Client: This site mixes exposed methionines and leucines with charged side chains, so an antibody has to cover greasy surface without leaving buried charges unpaired. The target is NADH dehydrogenase [ubiquinone] 1 alpha subcomplex assembly factor 3 from Pacificimonas, possibly just one domain.

Target sequence: MGLQKADAPDGAKLIAGLRGDRFVADGEARAGAFLIWPDGIADVALDDIAALDERVLAPILELDPPRDVILIGSGAAMAWPNMDVLAALRERGLGPEVMDSRAAARTYNLLVAEDRAIAALILPLR

Starting antibody Fv: VH: QVQLVQSGAEVKKPGSSVKVSCKASGGRFSIYGYSWVRQAPGQGLEWMGGISLIKGTTNYAQKFQGRVTITADESTSTAYMELSSLRSEDTAVYYCARSTSDGGGFFFWGQGTLVTVSS VL: DIQMTQSPSSLSASVGDRVTITCRASQSISKGLNWYQQKPGKAPKLLIYAASTLQSGVPSRFSGSGSGTDFTLTISSLQPEDFATYYCQQSYSGSQTFGQGTKVEIK

Here is the predicted structure of the unmutated complex.
């Protein structure tokens, strides 16, 4: 049996919920898509999951230690990015996982609480 | 891409137990939820229970509490369902299904495993 | 466990018809309601989750609505491939529940 769920490590960035249709992360309702990991957050220009390319992910690709899991929140509904992008991430040894943005946000917070090497891309709901 | 492959059909006698496996591929096993859903011939879908590895929780339908055990093995990316004290009315196709860790819809399903209980 | 009641149990319809299937929960499940399509010999297929969110790859003729206890699946113009059995399912509580199913048959 593992440890009972504990709060995230002190200072770790979390997705606190929704304000309207915007995710609240790092004390702000985020206007658009963003990358988040325990030590950082970055806004990115991406409106449609189909347009995802590796360069959008640049802030998280070289993190040390390498991310064990990279969550890709596809917006309001689960949708797949271009499969070439997923293949490229796998070739780097990264673990991309696709789900809708609400599920990604909740999964991100759970994995941060388990002290996993995690990062997420979260597309907006609208 | 994502695949859930279940163990083969089984024929069992009343009073015995059955354990069905569900091997996941095409994703990181430990960040999802896995449920078992059965369907008796000509009948509807019946949720039996599920497991979330992140949360470390299992939940069972009241009807199966005490007879069903759902487990998972992260090293083999395999979920299991064991049903004990089998009766003829347990004859059904048993499906495994994957959801997000928060218990949303079942986006992926296994092929089903027929379990026949006859004397 | 939360009871899920589907209506009707079966219906006959023609290609092009609007089809409406309802699902009632014994207590509020907010928007924690999913819809599945199943054809004989096949595993179910997710159509709609969170009451109204259309799964990727599902035709736009399918729509879902409702919150709380009353939910509706609508097929705006029935196609030949839509003859199947449809199930609602609540995933709001830890102990999940399916409705009994609605068989949509050719008239």

Consultant: All structures and binding effects here come from computed models of the complex, not from measurement. Numbering runs sequentially along each chain, and residues marked heavy or light are the antibody's.

Client: What about lysine in place of heavy Tyr32, tryptophan in place of heavy Phe107, leucine in place of heavy Phe108 and tyrosine in place of light Leu54? Tyr32 hydrogen-bonds to target Glu97 and lies against Met99, both phenylalanines touch target Met78, and Leu54 grazes target Ala77.

Consultant: This is predicted to be very harmful, leaving no reliable binding arrangement. Disturbing three aromatic contacts at once may be too much.

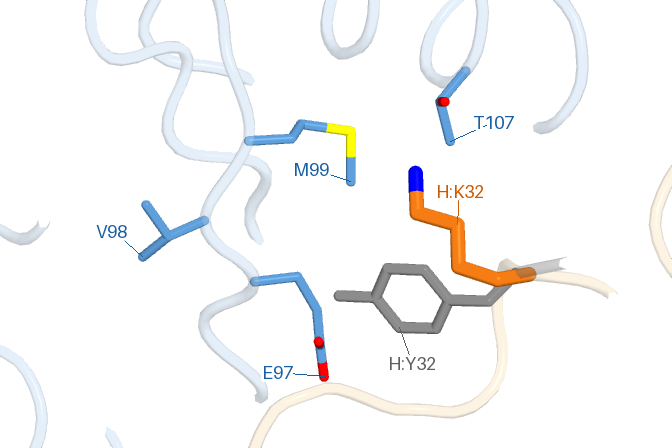
Lysine in place of heavy Tyr32, overlaid on the earlier pose near target Glu97 and Met99, with old side chains gray, new ones orange and the target blue. The close-ups each come from a single predicted structure, whose polar contacts are dashed; a bond that most other predictions lack is treated as absent in the text.

Client: And aspartate in place of heavy Ser101, tyrosine in place of heavy Asp102, asparagine in place of light Tyr49 and leucine in place of light Gln55? On the target, Ser101 skims Thr107 and Leu110, Asp102 pairs with Arg106, Tyr49 hydrogen-bonds to Asp100 and the Met78 backbone, and Gln55 brushes Met78.

Consultant: The set is predicted to be strongly deleterious. The model cannot place the antibody with confidence, perhaps because the Arg106 salt bridge is given up.

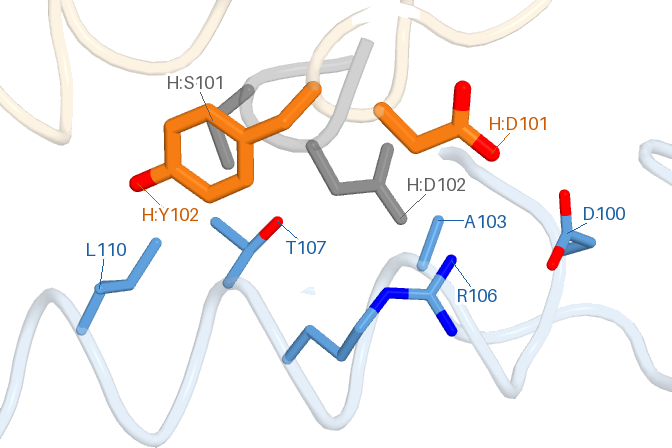
Tyrosine in place of heavy Asp102 and aspartate in place of heavy Ser101, overlaid on the earlier pose near target Arg106 and Thr107.

Client: What of threonine in place of heavy Arg28 and aspartate in place of light Lys31? Arg28 bridges to target Asp68 and contacts Val69 and Glu97, close to Arg116. Lys31 has no steady contact.

Consultant: The pair is predicted to be helpful and becomes the running best. Thr28 gives up Asp68 but keeps the backbone hydrogen bond to Glu97 and adds another from its side chain, while heavy Phe108 gains target Trp80. Relieving repulsion from Arg116 plausibly contributes.

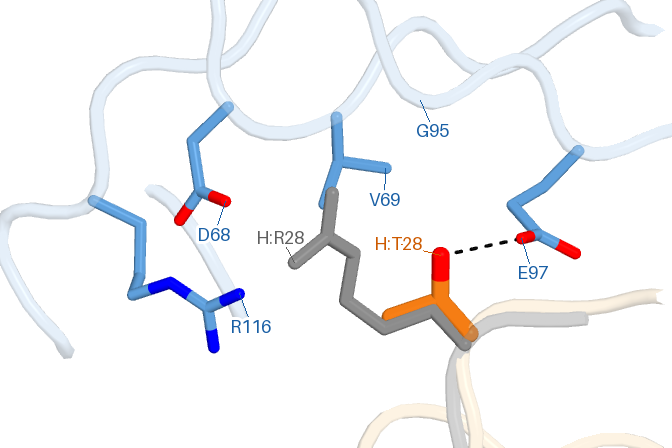
Threonine in place of heavy Arg28, with target Asp68, Glu97 and Arg116.

Client: Suppose the heavy chain takes tyrosine in place of Ser30, arginine in place of Ile54, proline in place of Asp102 and asparagine in place of Phe108. These respectively graze target Arg116, cover Leu110 and Leu111, pair with Arg106, and touch Met78 and Trp80.

Consultant: That is predicted to be severely harmful, with no trustworthy complex. Polar groups replacing two hydrophobic contacts, plus a lost salt bridge, could explain it.

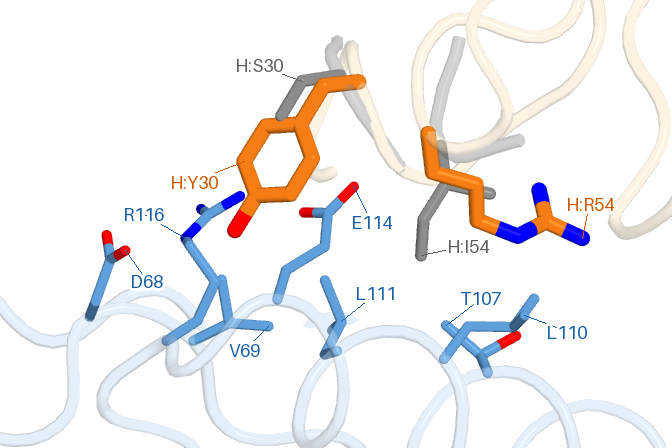
Arginine in place of heavy Ile54 and tyrosine in place of heavy Ser30, overlaid on the earlier pose near target Leu110, Leu111 and Arg116.

Client: How about heavy-chain leucine in place of Gly27, aspartate in place of Ile31, glutamate in place of Tyr32 and asparagine in place of Phe107? The first three border target Glu97, Ile31 also meets Thr107 and Leu111, and Phe107 covers Met78.

Consultant: The variant is predicted to be highly deleterious, and its docking is uncertain. Two new carboxylates beside Glu97 would probably repel it.

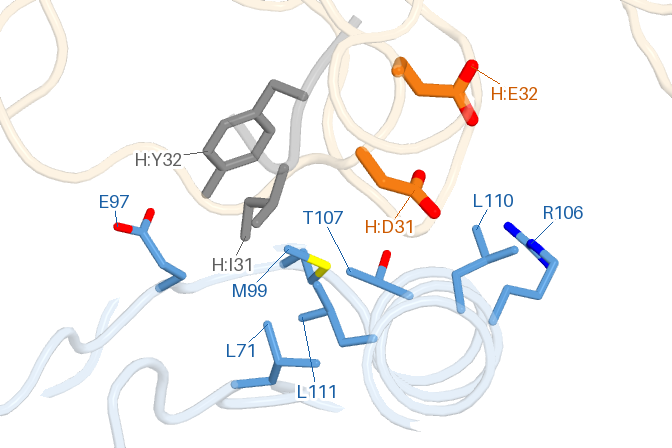
Aspartate in place of heavy Ile31 and glutamate in place of heavy Tyr32, overlaid on the earlier pose near target Glu97, Met99 and Leu111.

Client: In the light chain, what about serine in place of Thr53, which rests on target Ala77, and asparagine in place of Ser91, which has no steady partner?

Consultant: Together they are predicted to be harmful. Neither new residue holds a contact, so threonine's methyl group may be what Ala77 needs.

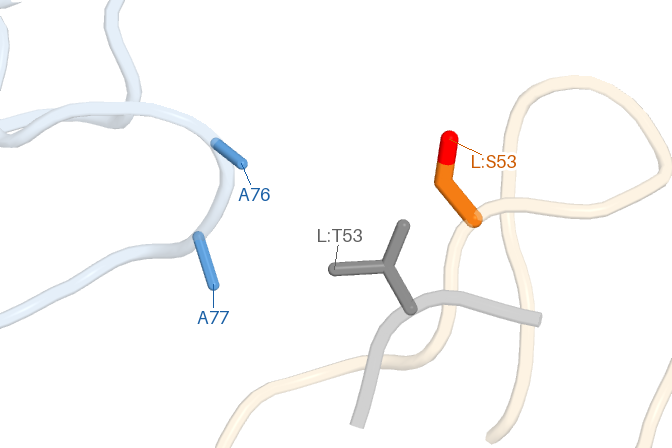
Serine in place of light Thr53, with target Ala76 and Ala77.

Client: And leucine in place of heavy Ile54, on the target's two leucines, with isoleucine in place of light Tyr49, the partner of target Asp100 and Met78?

Consultant: This combination is predicted to be beneficial, and both substitutions carry forward. Leu54 keeps Leu110 and Leu111 and reaches Glu114. Ile49 loses both hydrogen bonds, but light Asp31 now pairs with target Arg102, light Thr53 meets Ala76, and light Ser56 bonds to the Met78 backbone. Those gains may outweigh the loss.

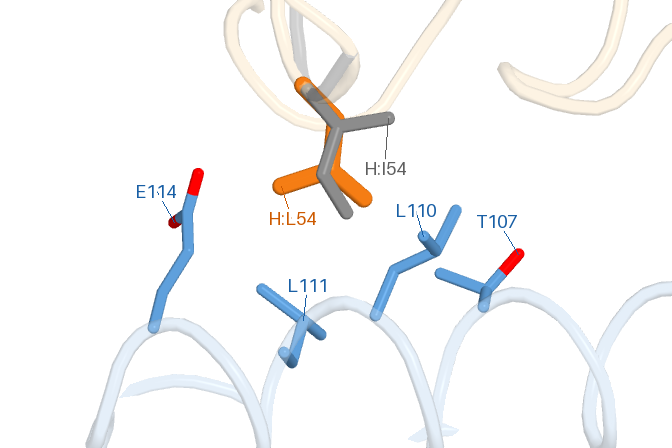
Leucine in place of heavy Ile54, with target Leu110, Leu111 and Glu114.

Client: What happens with proline in place of heavy Ser101 and tyrosine in place of light Ile49? The old residues only skim the target, at Thr107 and Leu110 and at Asp100 respectively.

Consultant: They are predicted to be very harmful. Tyr49 recovers its hydrogen bonds and Pro101 meets target Met99 and Thr107, but heavy Thr100 loses Met99, and the new Arg102 and Ala76 contacts vanish. Proline may distort the loop.

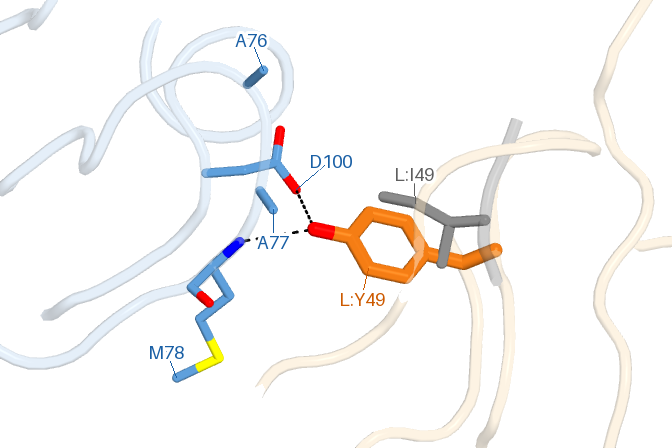
Tyrosine in place of light Ile49, with target Met78 and Asp100.

Client: Take valine in place of heavy Thr100, which sits on target Met99 and Ala103, and asparagine in place of light Gln55, which brushes target Ala77 and Met78.

Consultant: The change is predicted to be deleterious. Val100 keeps both contacts, Asn55 grazes Met78, and heavy Ile31 gains target Thr107. Light Ser56 loses its hydrogen bond, a possible cause.

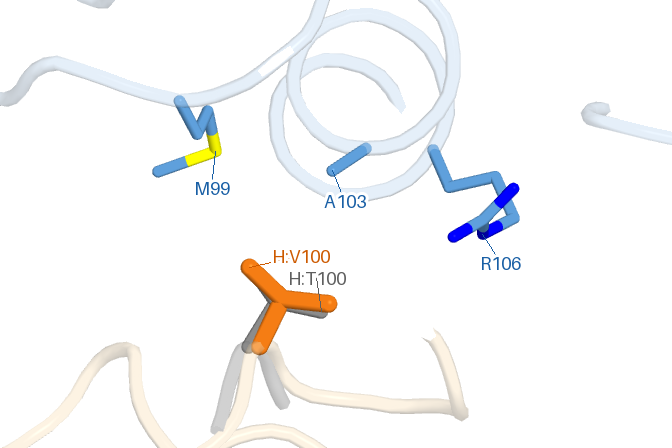
Valine in place of heavy Thr100, with target Met99, Ala103 and Arg106.

Client: What about glutamate in place of heavy Tyr32, valine in place of heavy Leu54, tryptophan in place of heavy Phe107 and glutamine in place of light Ser56? Tyr32 holds target Glu97 and Met99, Leu54 covers the leucines, and the other two contact Met78.

Consultant: This is predicted to be strongly harmful, and no dependable pose emerges. An acid facing Glu97 is again a suspect.

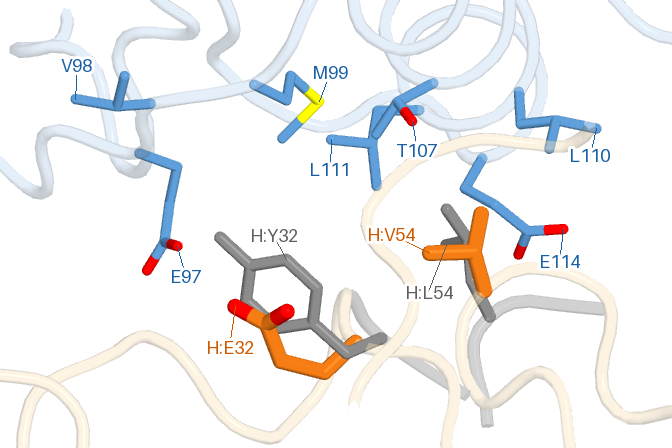
Valine in place of heavy Leu54 and glutamate in place of heavy Tyr32, with target Glu97, Met99, Leu110 and Leu111.

Client: And valine in place of heavy Thr100 with proline in place of heavy Ser101? Thr100 lies on target Met99 and Ala103, while Ser101 skims Thr107 and Leu110.

Consultant: The pair is predicted to be deleterious. Val100 retains its partners and Pro101 sits closer to its own, so contacts do not explain the decline.

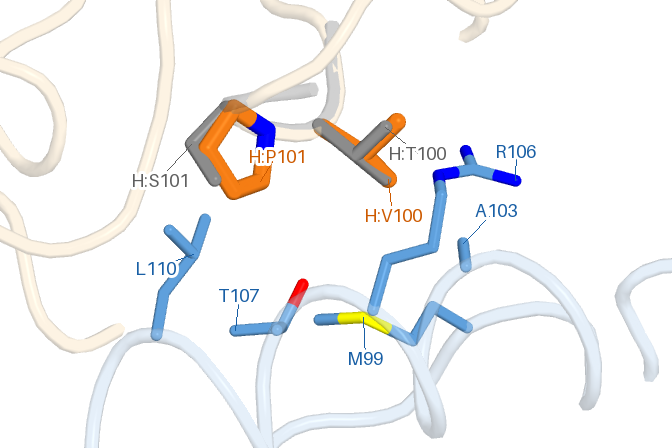
Valine in place of heavy Thr100 and proline in place of heavy Ser101, with target Met99, Thr107 and Leu110.

Client: Consider alanine in place of heavy Gly33, lysine in place of heavy Gly56, tyrosine in place of light Ile49 and asparagine in place of light Gln55. Neither glycine has a steady contact, and the others graze target Asp100 and Met78 respectively.

Consultant: The set is predicted to be helpful, giving a new running best. Lys56 forms a salt bridge with target Glu114 and Tyr49 regains both hydrogen bonds, while Ala33 and Asn55 add no contacts. The gains apparently offset heavy Phe108 leaving Met78 and the loss of the Arg102 and Ala76 contacts.

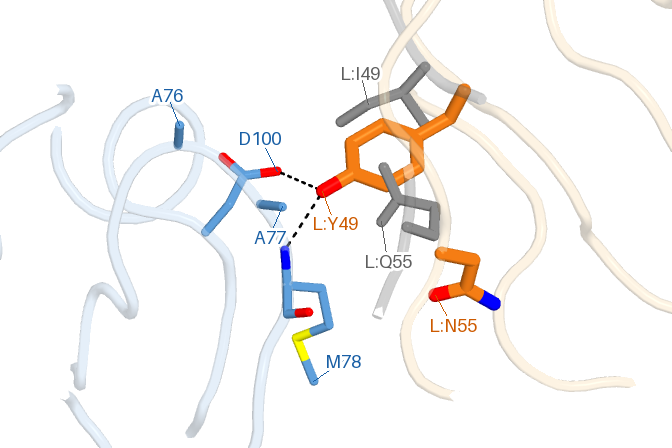
Tyrosine in place of light Ile49 and asparagine in place of light Gln55, with target Met78 and Asp100.

Client: What about glycine in place of heavy Lys56, the partner of target Glu114, and tyrosine in place of light Asp31, now without a steady contact?

Consultant: That is predicted to be harmful. Neither new residue engages the target, which points to the lost salt bridge without isolating it.

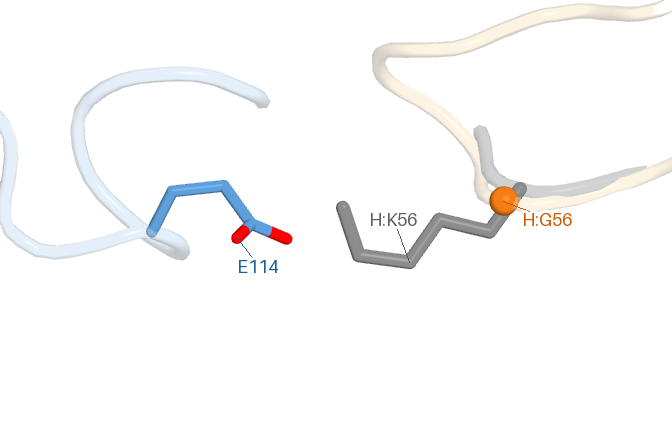
Glycine in place of heavy Lys56, with target Glu114.

Client: And asparagine in place of heavy Thr28, valine in place of heavy Ser30, proline in place of heavy Leu54 and tyrosine in place of light Ser56? These respectively bond to target Glu97, graze Arg116, cover both leucines, and brush Met78 and Trp80.

Consultant: The variant is predicted to be neutral, so the running best stays. Asn28 keeps the backbone bond to Glu97 but not the side-chain one, Val30 still grazes Arg116, and Pro54 holds only Leu110. Tyr56 settles against Trp80, perhaps compensating.

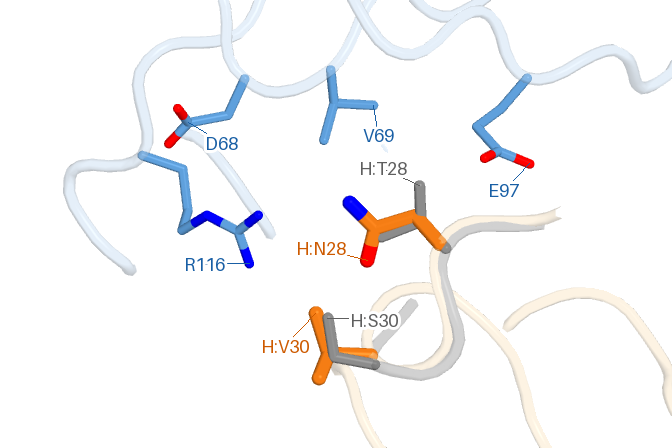
Asparagine in place of heavy Thr28 and valine in place of heavy Ser30, with target Glu97 and Arg116.

Client: How about leucine in place of heavy Phe107, on target Met78, and lysine in place of light Ser56, at the edge of Met78 and Trp80?

Consultant: These are predicted to be severely deleterious. Leu107 hardly reaches Met78, and Lys56 only skims it and target Ala79. The methionine probably needs the phenyl ring's cover, though the unpaired charge may also matter.

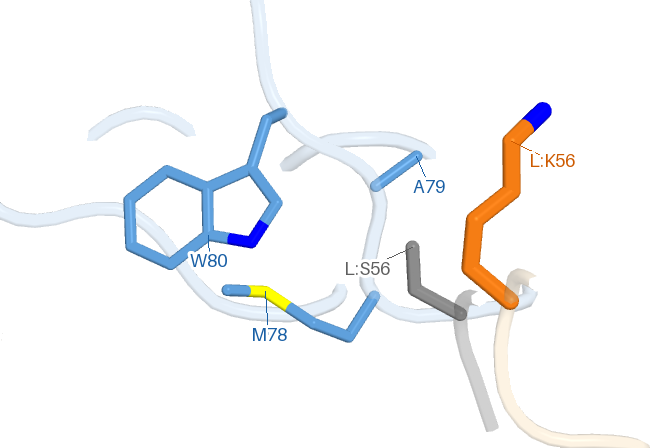
Lysine in place of light Ser56, with target Met78, Ala79 and Trp80.

Client: And threonine in place of heavy Ile31, leucine in place of heavy Tyr32, leucine in place of heavy Ser101 and phenylalanine in place of light Leu54? The first two surround target Glu97 and touch Leu111 and Met99 respectively, while the others make glancing contacts.

Consultant: This is predicted to be very harmful, with no convincing complex. Leucine cannot supply tyrosine's hydrogen bond to Glu97, which may be part of the reason.

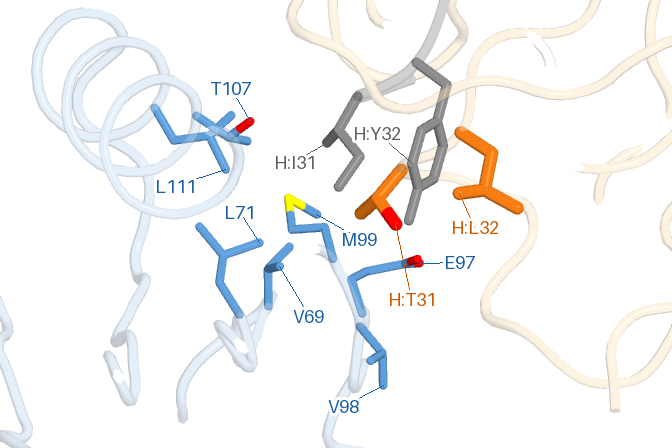
Threonine in place of heavy Ile31 and leucine in place of heavy Tyr32, overlaid on the earlier pose near target Glu97, Met99 and Leu111.

Client: Which design comes out best?

Consultant: The one with heavy Thr28, Ala33, Leu54 and Lys56 and light Asp31 and Asn55, with light Tyr49 restored. It is predicted to bind far better than the start, through a confidently modelled interface.

Final sequence: VH: QVQLVQSGAEVKKPGSSVKVSCKASGGTFSIYAYSWVRQAPGQGLEWMGGISLLKKTTNYAQKFQGRVTITADESTSTAYMELSSLRSEDTAVYYCARSTSDGGGFFFWGQGTLVTVSS VL: DIQMTQSPSSLSASVGDRVTITCRASQSISDGLNWYQQKPGKAPKLLIYAASTLNSGVPSRFSGSGSGTDFTLTISSLQPEDFATYYCQQSYSGSQTFGQGTKVEIK

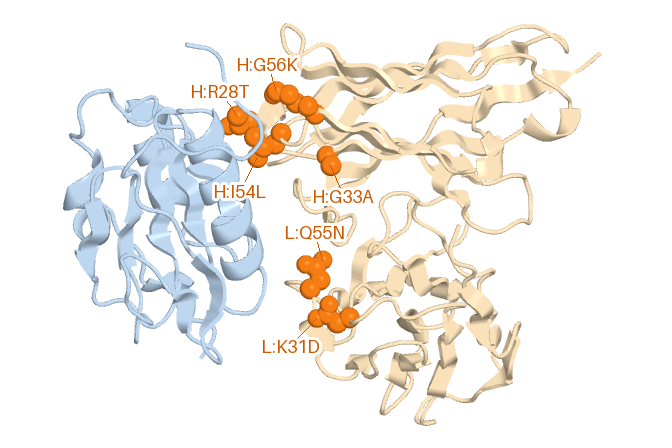
The whole final complex, with the target pale blue, the antibody pale orange and side chains that differ from the start as orange spheres.

Client: So what does this target want?

Consultant: The predictions favor neutral hydrogen-bond donors at target Glu97, namely heavy Thr28 and Tyr32, with the tyrosine ring also covering Met99. They favor hydrophobic heavy Ile31 and Leu54 on the target's leucines, heavy Phe107 on Met78 and heavy Phe108 on Trp80. Charges do best paired: heavy Asp102 with target Arg106, and heavy Lys56 with target Glu114. Light Tyr49 suits target Asp100, though it is replaceable, and light Thr53 suits Ala77.

They disfavor acids beside Glu97, valine at heavy 100, proline at heavy 101, and any tested replacement of heavy Tyr32, Asp102 or Phe107. Every variant combines substitutions, so these single-position preferences remain inferences.